The target is a bacterial ester cyclase, or possibly one domain of it, and the binder is a 118-residue nanobody. The site runs across several strands and their neighbouring loops, mixing hydrophobic side chains with polar ones.

Target sequence: MLEKNFNEIPDLHFEVQLLVSNNIYLASRLRFDCTPQKDFLGLHINGKRVSFTENVFYQFNEGKIEQVWSVIDKLAIENQL

Starting nanobody: EVQLVESGGGLVQPGGSLRLSCTASGMISNIIGMGWYRQAPGNQRELAATIYVNGSTNYADSVKGRFTISRDKNTVYLQMNSLKPEDTAVYYCHLFRLIRHPDPSLYWGQGTQVTVSS

Predicted starting complex, target first:
């Protein structure tokens, strides 16, 4: 599944609900409230405002992202359409 | 395009202080964090300090209590006090954005030299 770039959501607003980090890992929970103008996560949202969360872990090595583990609550988006 | 411009490096005696600054140019959205990595000759690049959009911070153990990171909009600062010779390195500004693909999520400045010697 191809992931959409959050940069392409014109009214992107997010809140960091949880952020824990050390020198290697960043773990976060983000809440988005936005209006994607294009297909997003394989869903045809077409300008509808949606609210959803993402839980994401990043692993860093020498300042580079080596791995990303992400779960976006896609079902919550579907239930708002 | 994101460009990071660092300043504030230089030569200082042990026990001295320096203040680094870094400004991200352009329209910058979706910032998760900004920070500083450093690299001494012959060593790997290592984290010095990061500040996240919610105000929380993370410091390398080797700099805790001596370095303070802060952020004002698109500018991040690193106040470095009680400097030691082992702090000698090139300091790289770092920006982390909420972008997965195809654009990079991580941006780097060109680096500013900090030299601590008597």
């Amino acid at each position: 599944m191809l992931e959409k770039n959050f940069n392409e959501i014109p009214d992107l607003h997010f809140e960091v609900q949880l952020l824990v980090s050390n020198n290697i890992y960043l773990a976060s929970r983000l809440r988005f409230d936005c209006t994607p103008q294009k297909d997003f996560l394989g869903l045809h949202i077409n300008g509808k405002r949606v609210s959803f969360t993402e839980n994401v872990f990043y692993q860093f090595n020498e300042g580079k992202i080596e791995q990303v583990w992400s779960v976006i609550d896609k079902l919550a988006i579907e239930n708002q359409l | 395009e994101v460009q990071l411009v660092e300043s504030g490096g230089g030569l200082v005696q042990p026990g001295g202080s320096l203040r680094l600054s870094c400004t991200a140019s352009g329209m910058i959205s979706n910032i998760i964090g900004m920070g500083w990595y450093r690299q001494a000759p012959g060593n790997q690049r290592e984290l010095a300090a990061t500040i996240y959009v919610n105000g929380s911070t993370n410091y390398a153990d080797s700099v805790k209590g001596r370095f303070t990171i802060s952020r004002d909009k698109n500018t991040v600062y690193l106040q470095m006090n009680s400097l030691k010779p082992e702090d000698t390195a090139v300091y790289y500004c770092h920006l982390f954005r909420l972008i997965r693909h195809p654009d990079p999520s991580l941006y780097w400045g060109q680096g500013t030299q900090v030299t601590v010697s008597s």

Numbering is sequential along each chain, with no antibody scheme applied. None of these nanobodies has been made or assayed, so every structure and every effect on binding is a computed prediction.

In the starting model, the binder's CDR3 puts F96 against target L26, Y58, F60 and I65, L98 against target F14, L30 and F32, and L106 against target K64 and I65. In CDR2, binder Y52 lies on target L19, S21 and L26. The framework takes part too, with binder Y37, Q44 and W108 gathered around the target's E62–G63 loop. Mutations always refer to the binder, and each step is compared with the running best, which at first is this starting design.

The first step, V53D in CDR2, is predicted to impair binding. The valine only grazes target V16, and so does the aspartate, so the contacts say little about the loss. A plausible reason is that a carboxylate beside a hydrophobic side chain gives up some hydration and gets no partner in return. The valine stays.

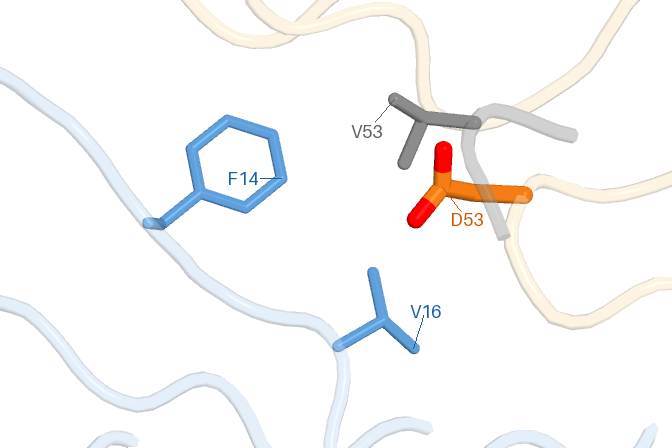
V53D near target F14 and V16, with the old side chain in gray, the new one in orange and the target's residues in blue. Each close-up shows one of several predicted models, with close polar atoms joined by dashes; the description keeps to bonds found in a majority of the models.

F96Y, in CDR3, scores below the running best. The phenylalanine touches target L26, Y58, F60 and I65, while the tyrosine keeps only F60. The two differ by a single hydroxyl, which probably finds neither room nor a good hydrogen bond in this largely nonpolar patch. The mutation is dropped.

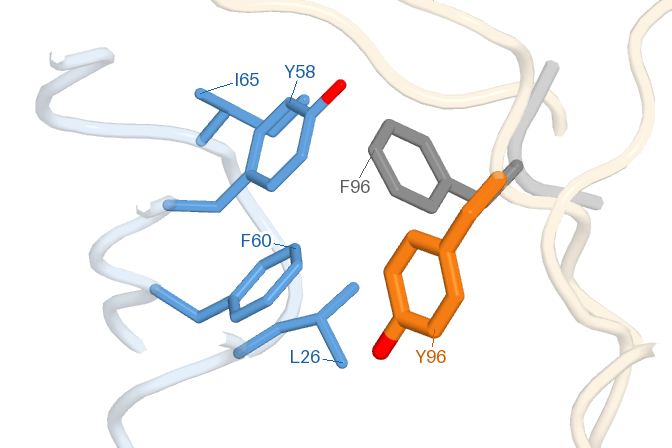
F96Y with target L26, Y58, F60 and I65.

Combining N30Q in CDR1 with S56R in CDR2 gives what is expected to be a much weaker binder. Both original residues make only marginal contact, binder N30 with target L12 and F14, and binder S56 with target L19. The variant cannot be placed on the target with confidence, so there are no new contacts to read. Longer polar side chains may fit badly beside these hydrophobic residues, but either mutation could be responsible, and neither is kept.

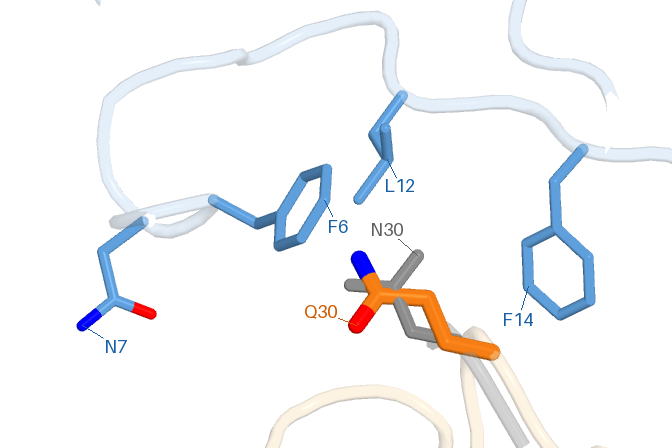
N30Q with target F6, N7, L12 and F14.

L106F, near the end of CDR3, is predicted to destabilize the complex. The leucine rests on target K64 and I65. The phenylalanine holds on to I65, exchanges K64 for F60 and G63, and the nanobody shifts on the target. That movement suggests the ring is too bulky to fit without disturbing the rest of the interface, so the leucine remains.

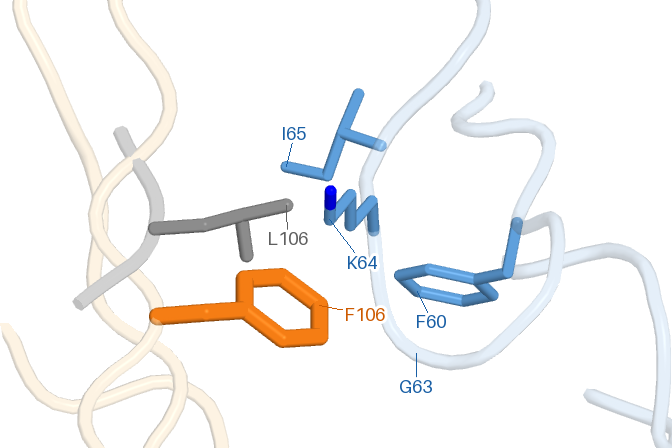
L106F with target F60, G63, K64 and I65.

D103V, also in CDR3, scores about level with the running best. The aspartate has no lasting contact with the target, and the valine reaches target I65. Trading a charge for a hydrophobic contact sounds useful, but here it brings no predicted gain and is not adopted.

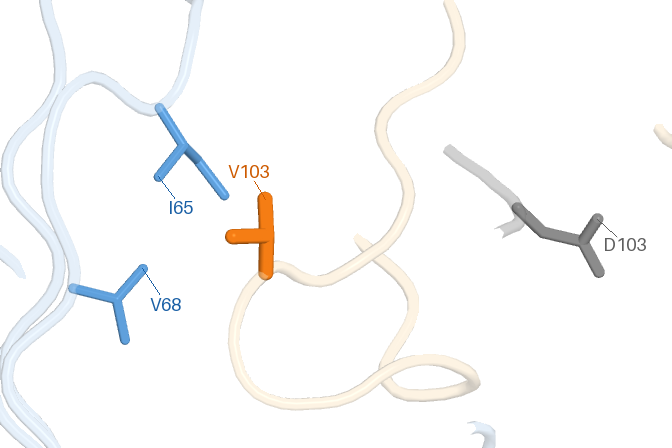
D103V near target I65 and V68, with the old binder laid onto the new pose.

Next, N58Y in CDR2 and L106D in CDR3 together are predicted to impair binding severely. Binder N58 lies against target N22 and hydrogen bonds to its backbone, while binder L106 covers target K64 and I65. No reliable pose emerges for the variant. A large ring could disrupt the polar contact, and a charge could spoil the hydrophobic one, but this step cannot separate the two. Both are discarded.

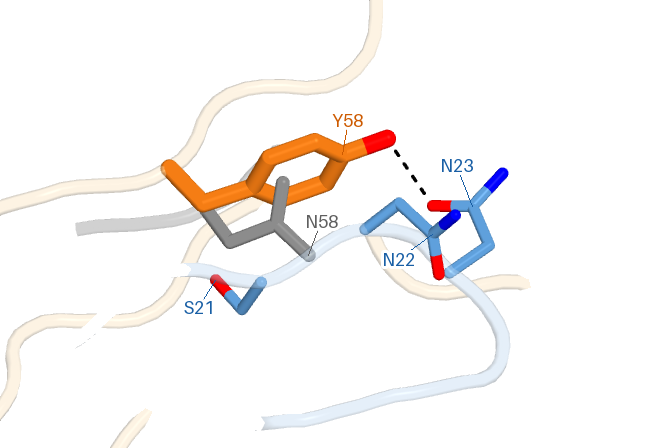
N58Y with target S21, N22 and N23.

With P102L in CDR3, the nanobody is expected to be a stronger binder. The proline makes no consistent contact, whereas the leucine settles among target F6, L12, F32, F40 and F52. The pose shifts, and binder P104 now meets target Y58 and I65. A leucine surrounded by four phenylalanines and another leucine can bury a good deal of nonpolar surface, which is the likely source of the gain. Removing the proline may also free the loop to reach that cluster. This becomes the running best.

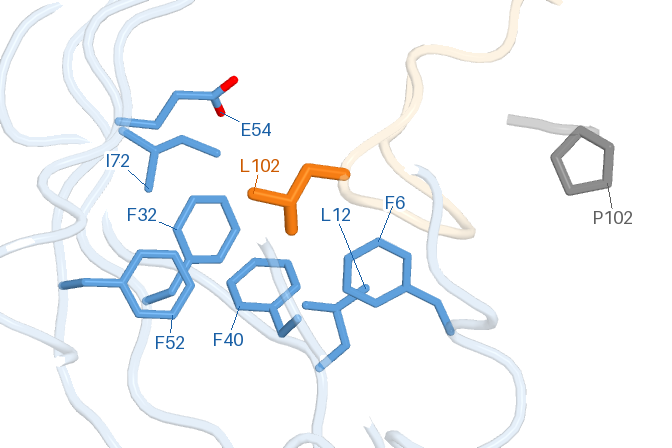
P102L with target F6, L12, F32, F40, F52, E54 and I72, the old binder laid onto the new pose.

At the same position, L102Y scores below the new running best. The tyrosine leaves the cluster that held the leucine and lies against target E54 and I72, while neighbouring binder H101 picks up target F32 and I72. An aromatic pocket does not necessarily suit an aromatic guest: the tyrosine is probably too long or too polar for this one. The leucine is retained.

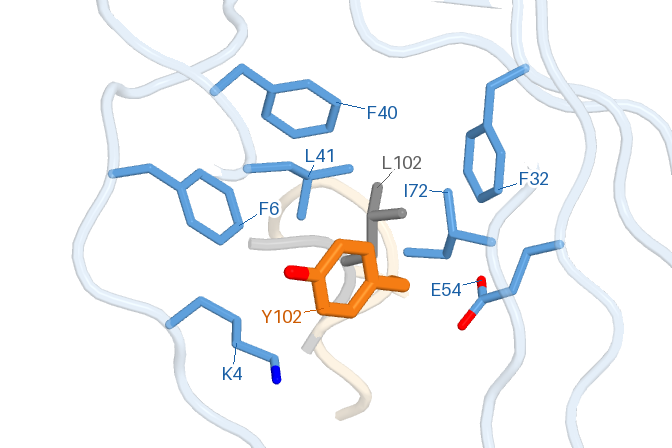
L102Y with target residues including F6, F32, F40, E54 and I72.

L106V is predicted to stabilize the complex. The valine keeps the contact with target I65 and gives up K64. Nearby, binder H94 now sits against target G63 and hydrogen bonds to its backbone, and binder W108 reaches target E62. The smaller side chain seems to let these neighbours close in on the loop, which would also fit the poorer result with phenylalanine. The valine is carried forward.

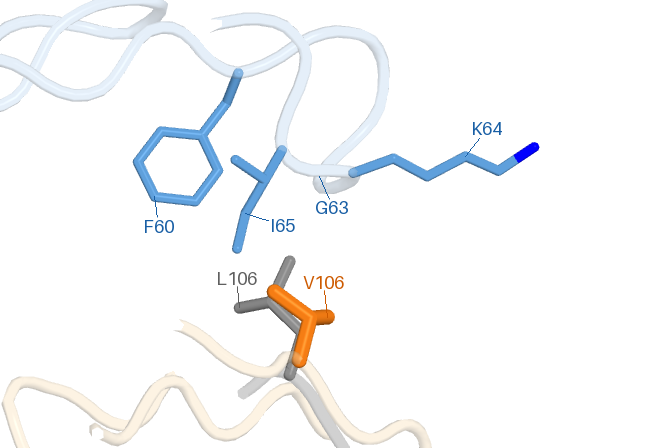
L106V with target F60, G63, K64 and I65.

S29Y, in CDR1, leaves predicted binding essentially unchanged. Neither serine nor tyrosine holds a contact with the target, so the extra ring apparently has nothing to work with. The running best keeps its serine.

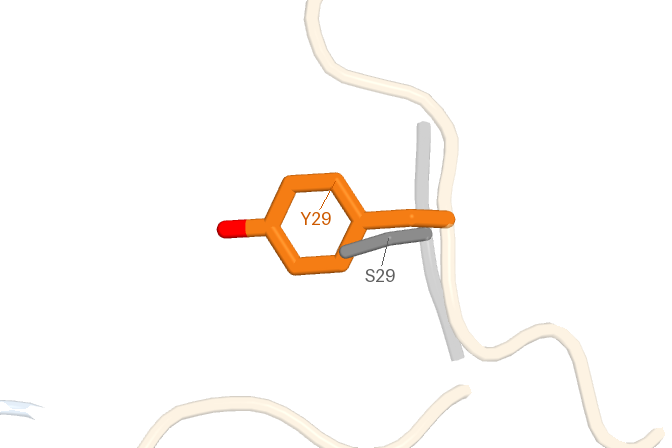
S29Y, with no target residue close enough to be drawn.

The CDR3 pair S105P and V106D scores far below the running best. Both new residues touch target I65, which the serine only brushed and the valine already covered. Binder V53 gains target V16, and binder I99 gains target Y58 and V68, but binder P104 loses target Y58 and I65, and binder H94 no longer rests against target G63. A carboxylate pressed onto an isoleucine is a likely cost, and a second proline directly after binder P104 may distort the loop. Their shares are unknown, and both are dropped.

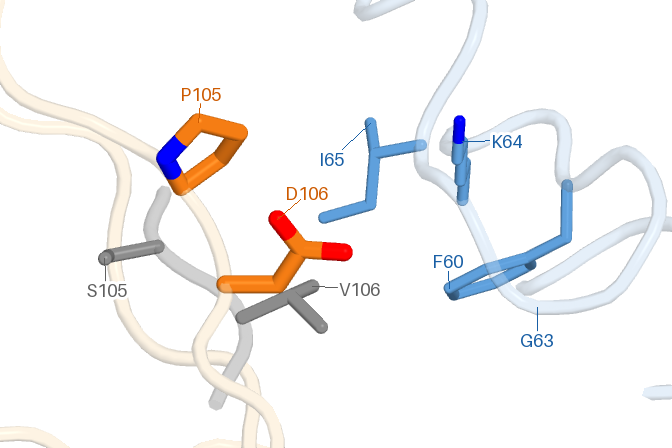
V106D and S105P with target F60, G63, K64 and I65.

F96N is expected to make a far weaker binder. The phenylalanine's contacts with target L26, Y58, F60 and I65 give way to a model with no trustworthy pose. This mutation comes alone, so the loss belongs to position 96. As with tyrosine, the likely problem is a polar group facing a hydrophobic surface, and the small amide also covers much less of it. The phenylalanine stays for this step.

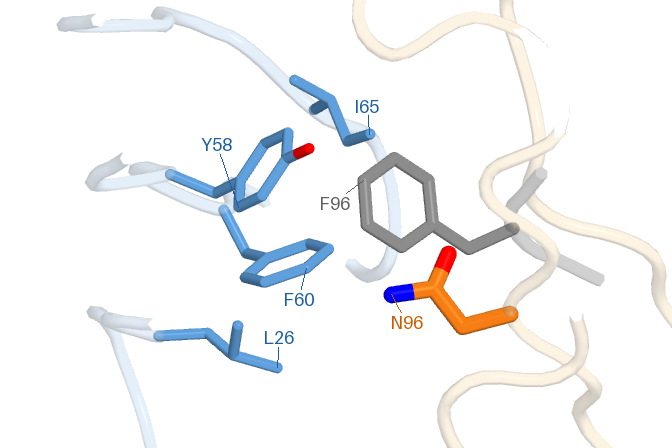
F96N with target L26, Y58, F60 and I65.

N58H and F96L, made together, are predicted to improve binding. In the running best, binder N58 hydrogen bonds to the backbone of target N22 and to target N23. The histidine still lies against N22 and bonds to N23, but its backbone partner is now N23. At binder position 96, the leucine keeps only target F60 of the phenylalanine's partners. Elsewhere, binder Y52 gains a hydrogen bond to target S21, and the backbone of binder R45 takes over from binder Q44 in bonding to target E62.

Neither mutation can be credited alone. Still, tyrosine at 96 also kept only F60 and fared worse, which suggests that staying nonpolar matters more there than keeping every contact. Both mutations join the running best.

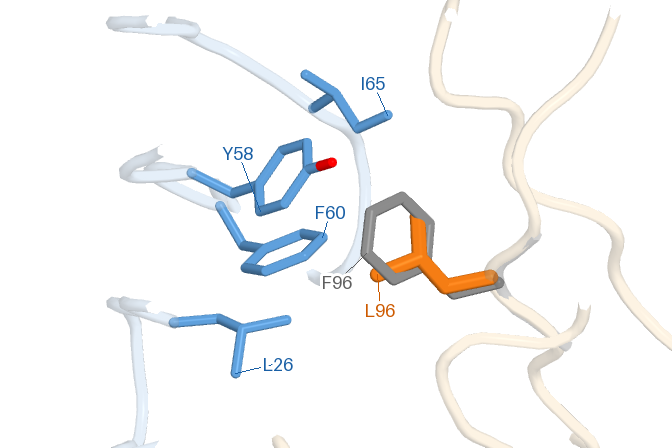
F96L with target L26, Y58, F60 and I65.

H58Y with V106D is predicted to destabilize the complex badly. The histidine's hydrogen bonds to target N23 and the valine's contact with target I65 are at stake, and the variant has no dependable pose. Aspartate at binder position 106 is now common to three large losses, which makes it the main suspect. It never appears alone, though, and tyrosine at binder position 58 never appears without it. Neither is kept.

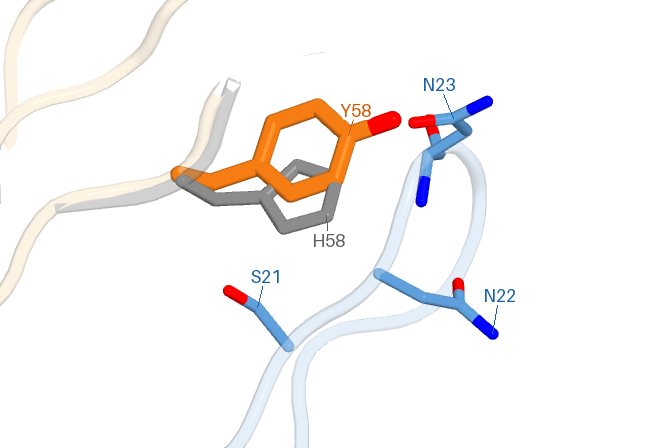
H58Y with target S21, N22 and N23, the variant laid onto the earlier design's pose.

S56T, in CDR2, scores about the same as the running best. The threonine, with its extra methyl group, turns a glancing contact with target L19 into a fuller one, apparently too small a change to matter. The serine is left in place.

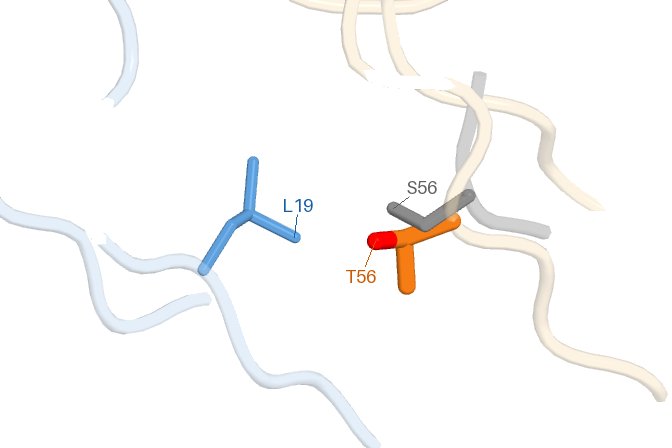
S56T beside target L19.

The CDR3 mutations I99M and H101N together score above the running best. At binder position 99, a faint contact with target L12 becomes faint contacts with F6 and L12. At 101, light contact with target E8 and F40 becomes light contact with N5 and E8. Between them, binder R100 gains a contact with target P10. The mutated residues' own contacts hardly explain the gain, so the pair may work by helping CDR3 lie along the target's N-terminal loop. Both are carried forward.

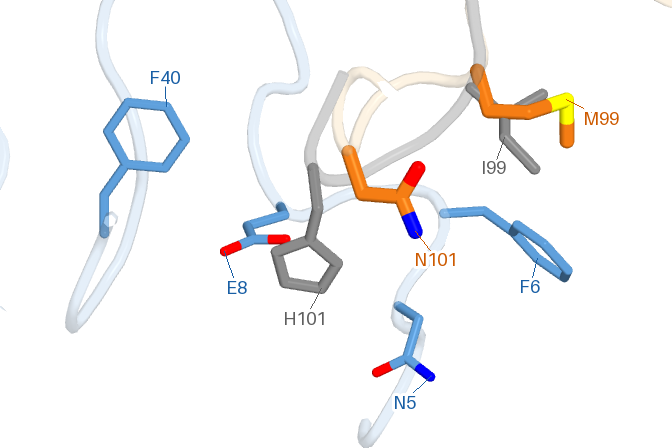
H101N and I99M with target N5, F6, E8 and F40.

R100M plus P104Y, again in CDR3, is expected to give a much weaker binder. The methionine preserves the arginine's backbone-to-backbone hydrogen bond with target I9 but loses P10. The tyrosine keeps the proline's contact with target Y58, trades I65 for V56 and V68, and hydrogen bonds to target E54. Binder L96 also gains target Y58, and binder L98 gains target L12. These additions evidently do not compensate, perhaps because the proline helps hold the loop's shape or because the P10 contact matters. The pair is set aside.

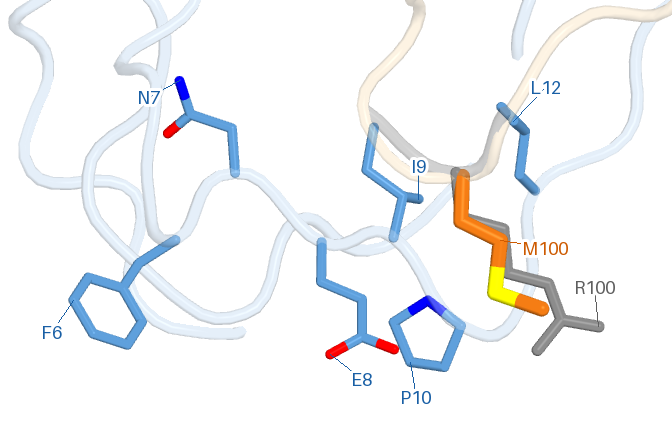
R100M with target F6, N7, E8, I9, P10 and L12.

N30P in CDR1 with L102P in CDR3 is predicted to impair binding greatly. In the running best, binder N30 touches target L12 and F14 and hydrogen bonds to the backbone of L12, while proline keeps only F14. Binder L102 sits among target I9, L12, F32, F40 and F52, and the restored proline holds none of them. Binder L98 gains target L12, but binder R100 loses target I9 and P10, and binder P104 loses target Y58. Emptying the pocket probably explains much of this, given the earlier result for P102L alone, although N30P may add to it. Neither is adopted.

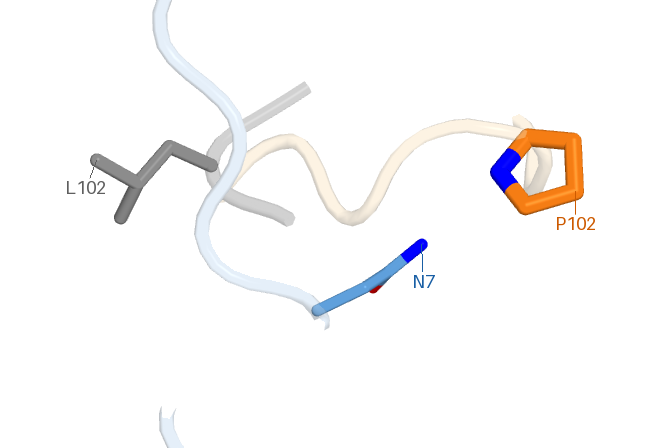
L102P near target N7, with the old binder laid onto the new pose.

The best design overall is therefore the one reached with I99M and H101N, which also carries N58H, F96L, P102L and L106V. It scores far above the starting nanobody, and its interface is modelled with confidence.

Final nanobody: EVQLVESGGGLVQPGGSLRLSCTASGMISNIIGMGWYRQAPGNQRELAATIYVNGSTHYADSVKGRFTISRDKNTVYLQMNSLKPEDTAVYYCHLLRLMRNLDPSVYWGQGTQVTVSS

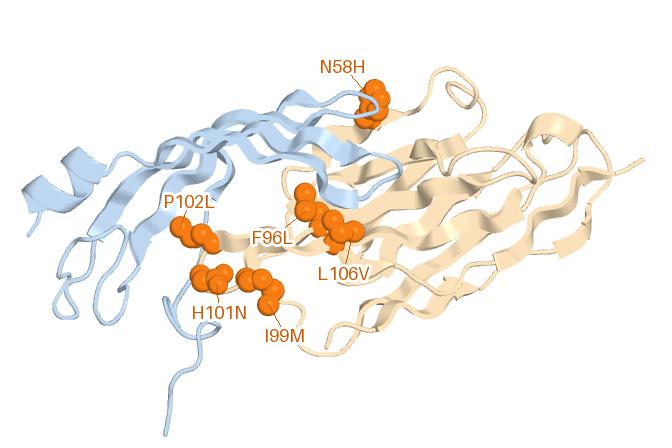
The whole final complex, with the target in pale blue, the binder in pale orange and the side chains that differ from the start as orange spheres.

For this target, the predictions favor a CDR3 with modestly sized hydrophobic side chains. That means leucine at binder 102 in the pocket lined by target L12, F32, F40 and F52, valine at 106 against target I65, and a nonpolar residue at 96 against target F60. In the best model, binder L98 on target F14 and F32, P104 on target Y58 and I65, and R100 along target I9 and P10 support these contacts, though none is changed on its own.

Around that core, the favored design uses hydrogen bonds: binder N30 to the backbone of target L12, Y52 to target S21, H58 to target N23, and R45 and H94 to the target's E62–G63 loop. The predictions argue against polar side chains at binder 96, tyrosine or proline at 102, phenylalanine at 106 and aspartate at 53. Aspartate at 106 is probably worth avoiding too, although that evidence comes only from paired mutations. Added hydrophobic surface at binder 29, 56 or 103 brings no predicted benefit.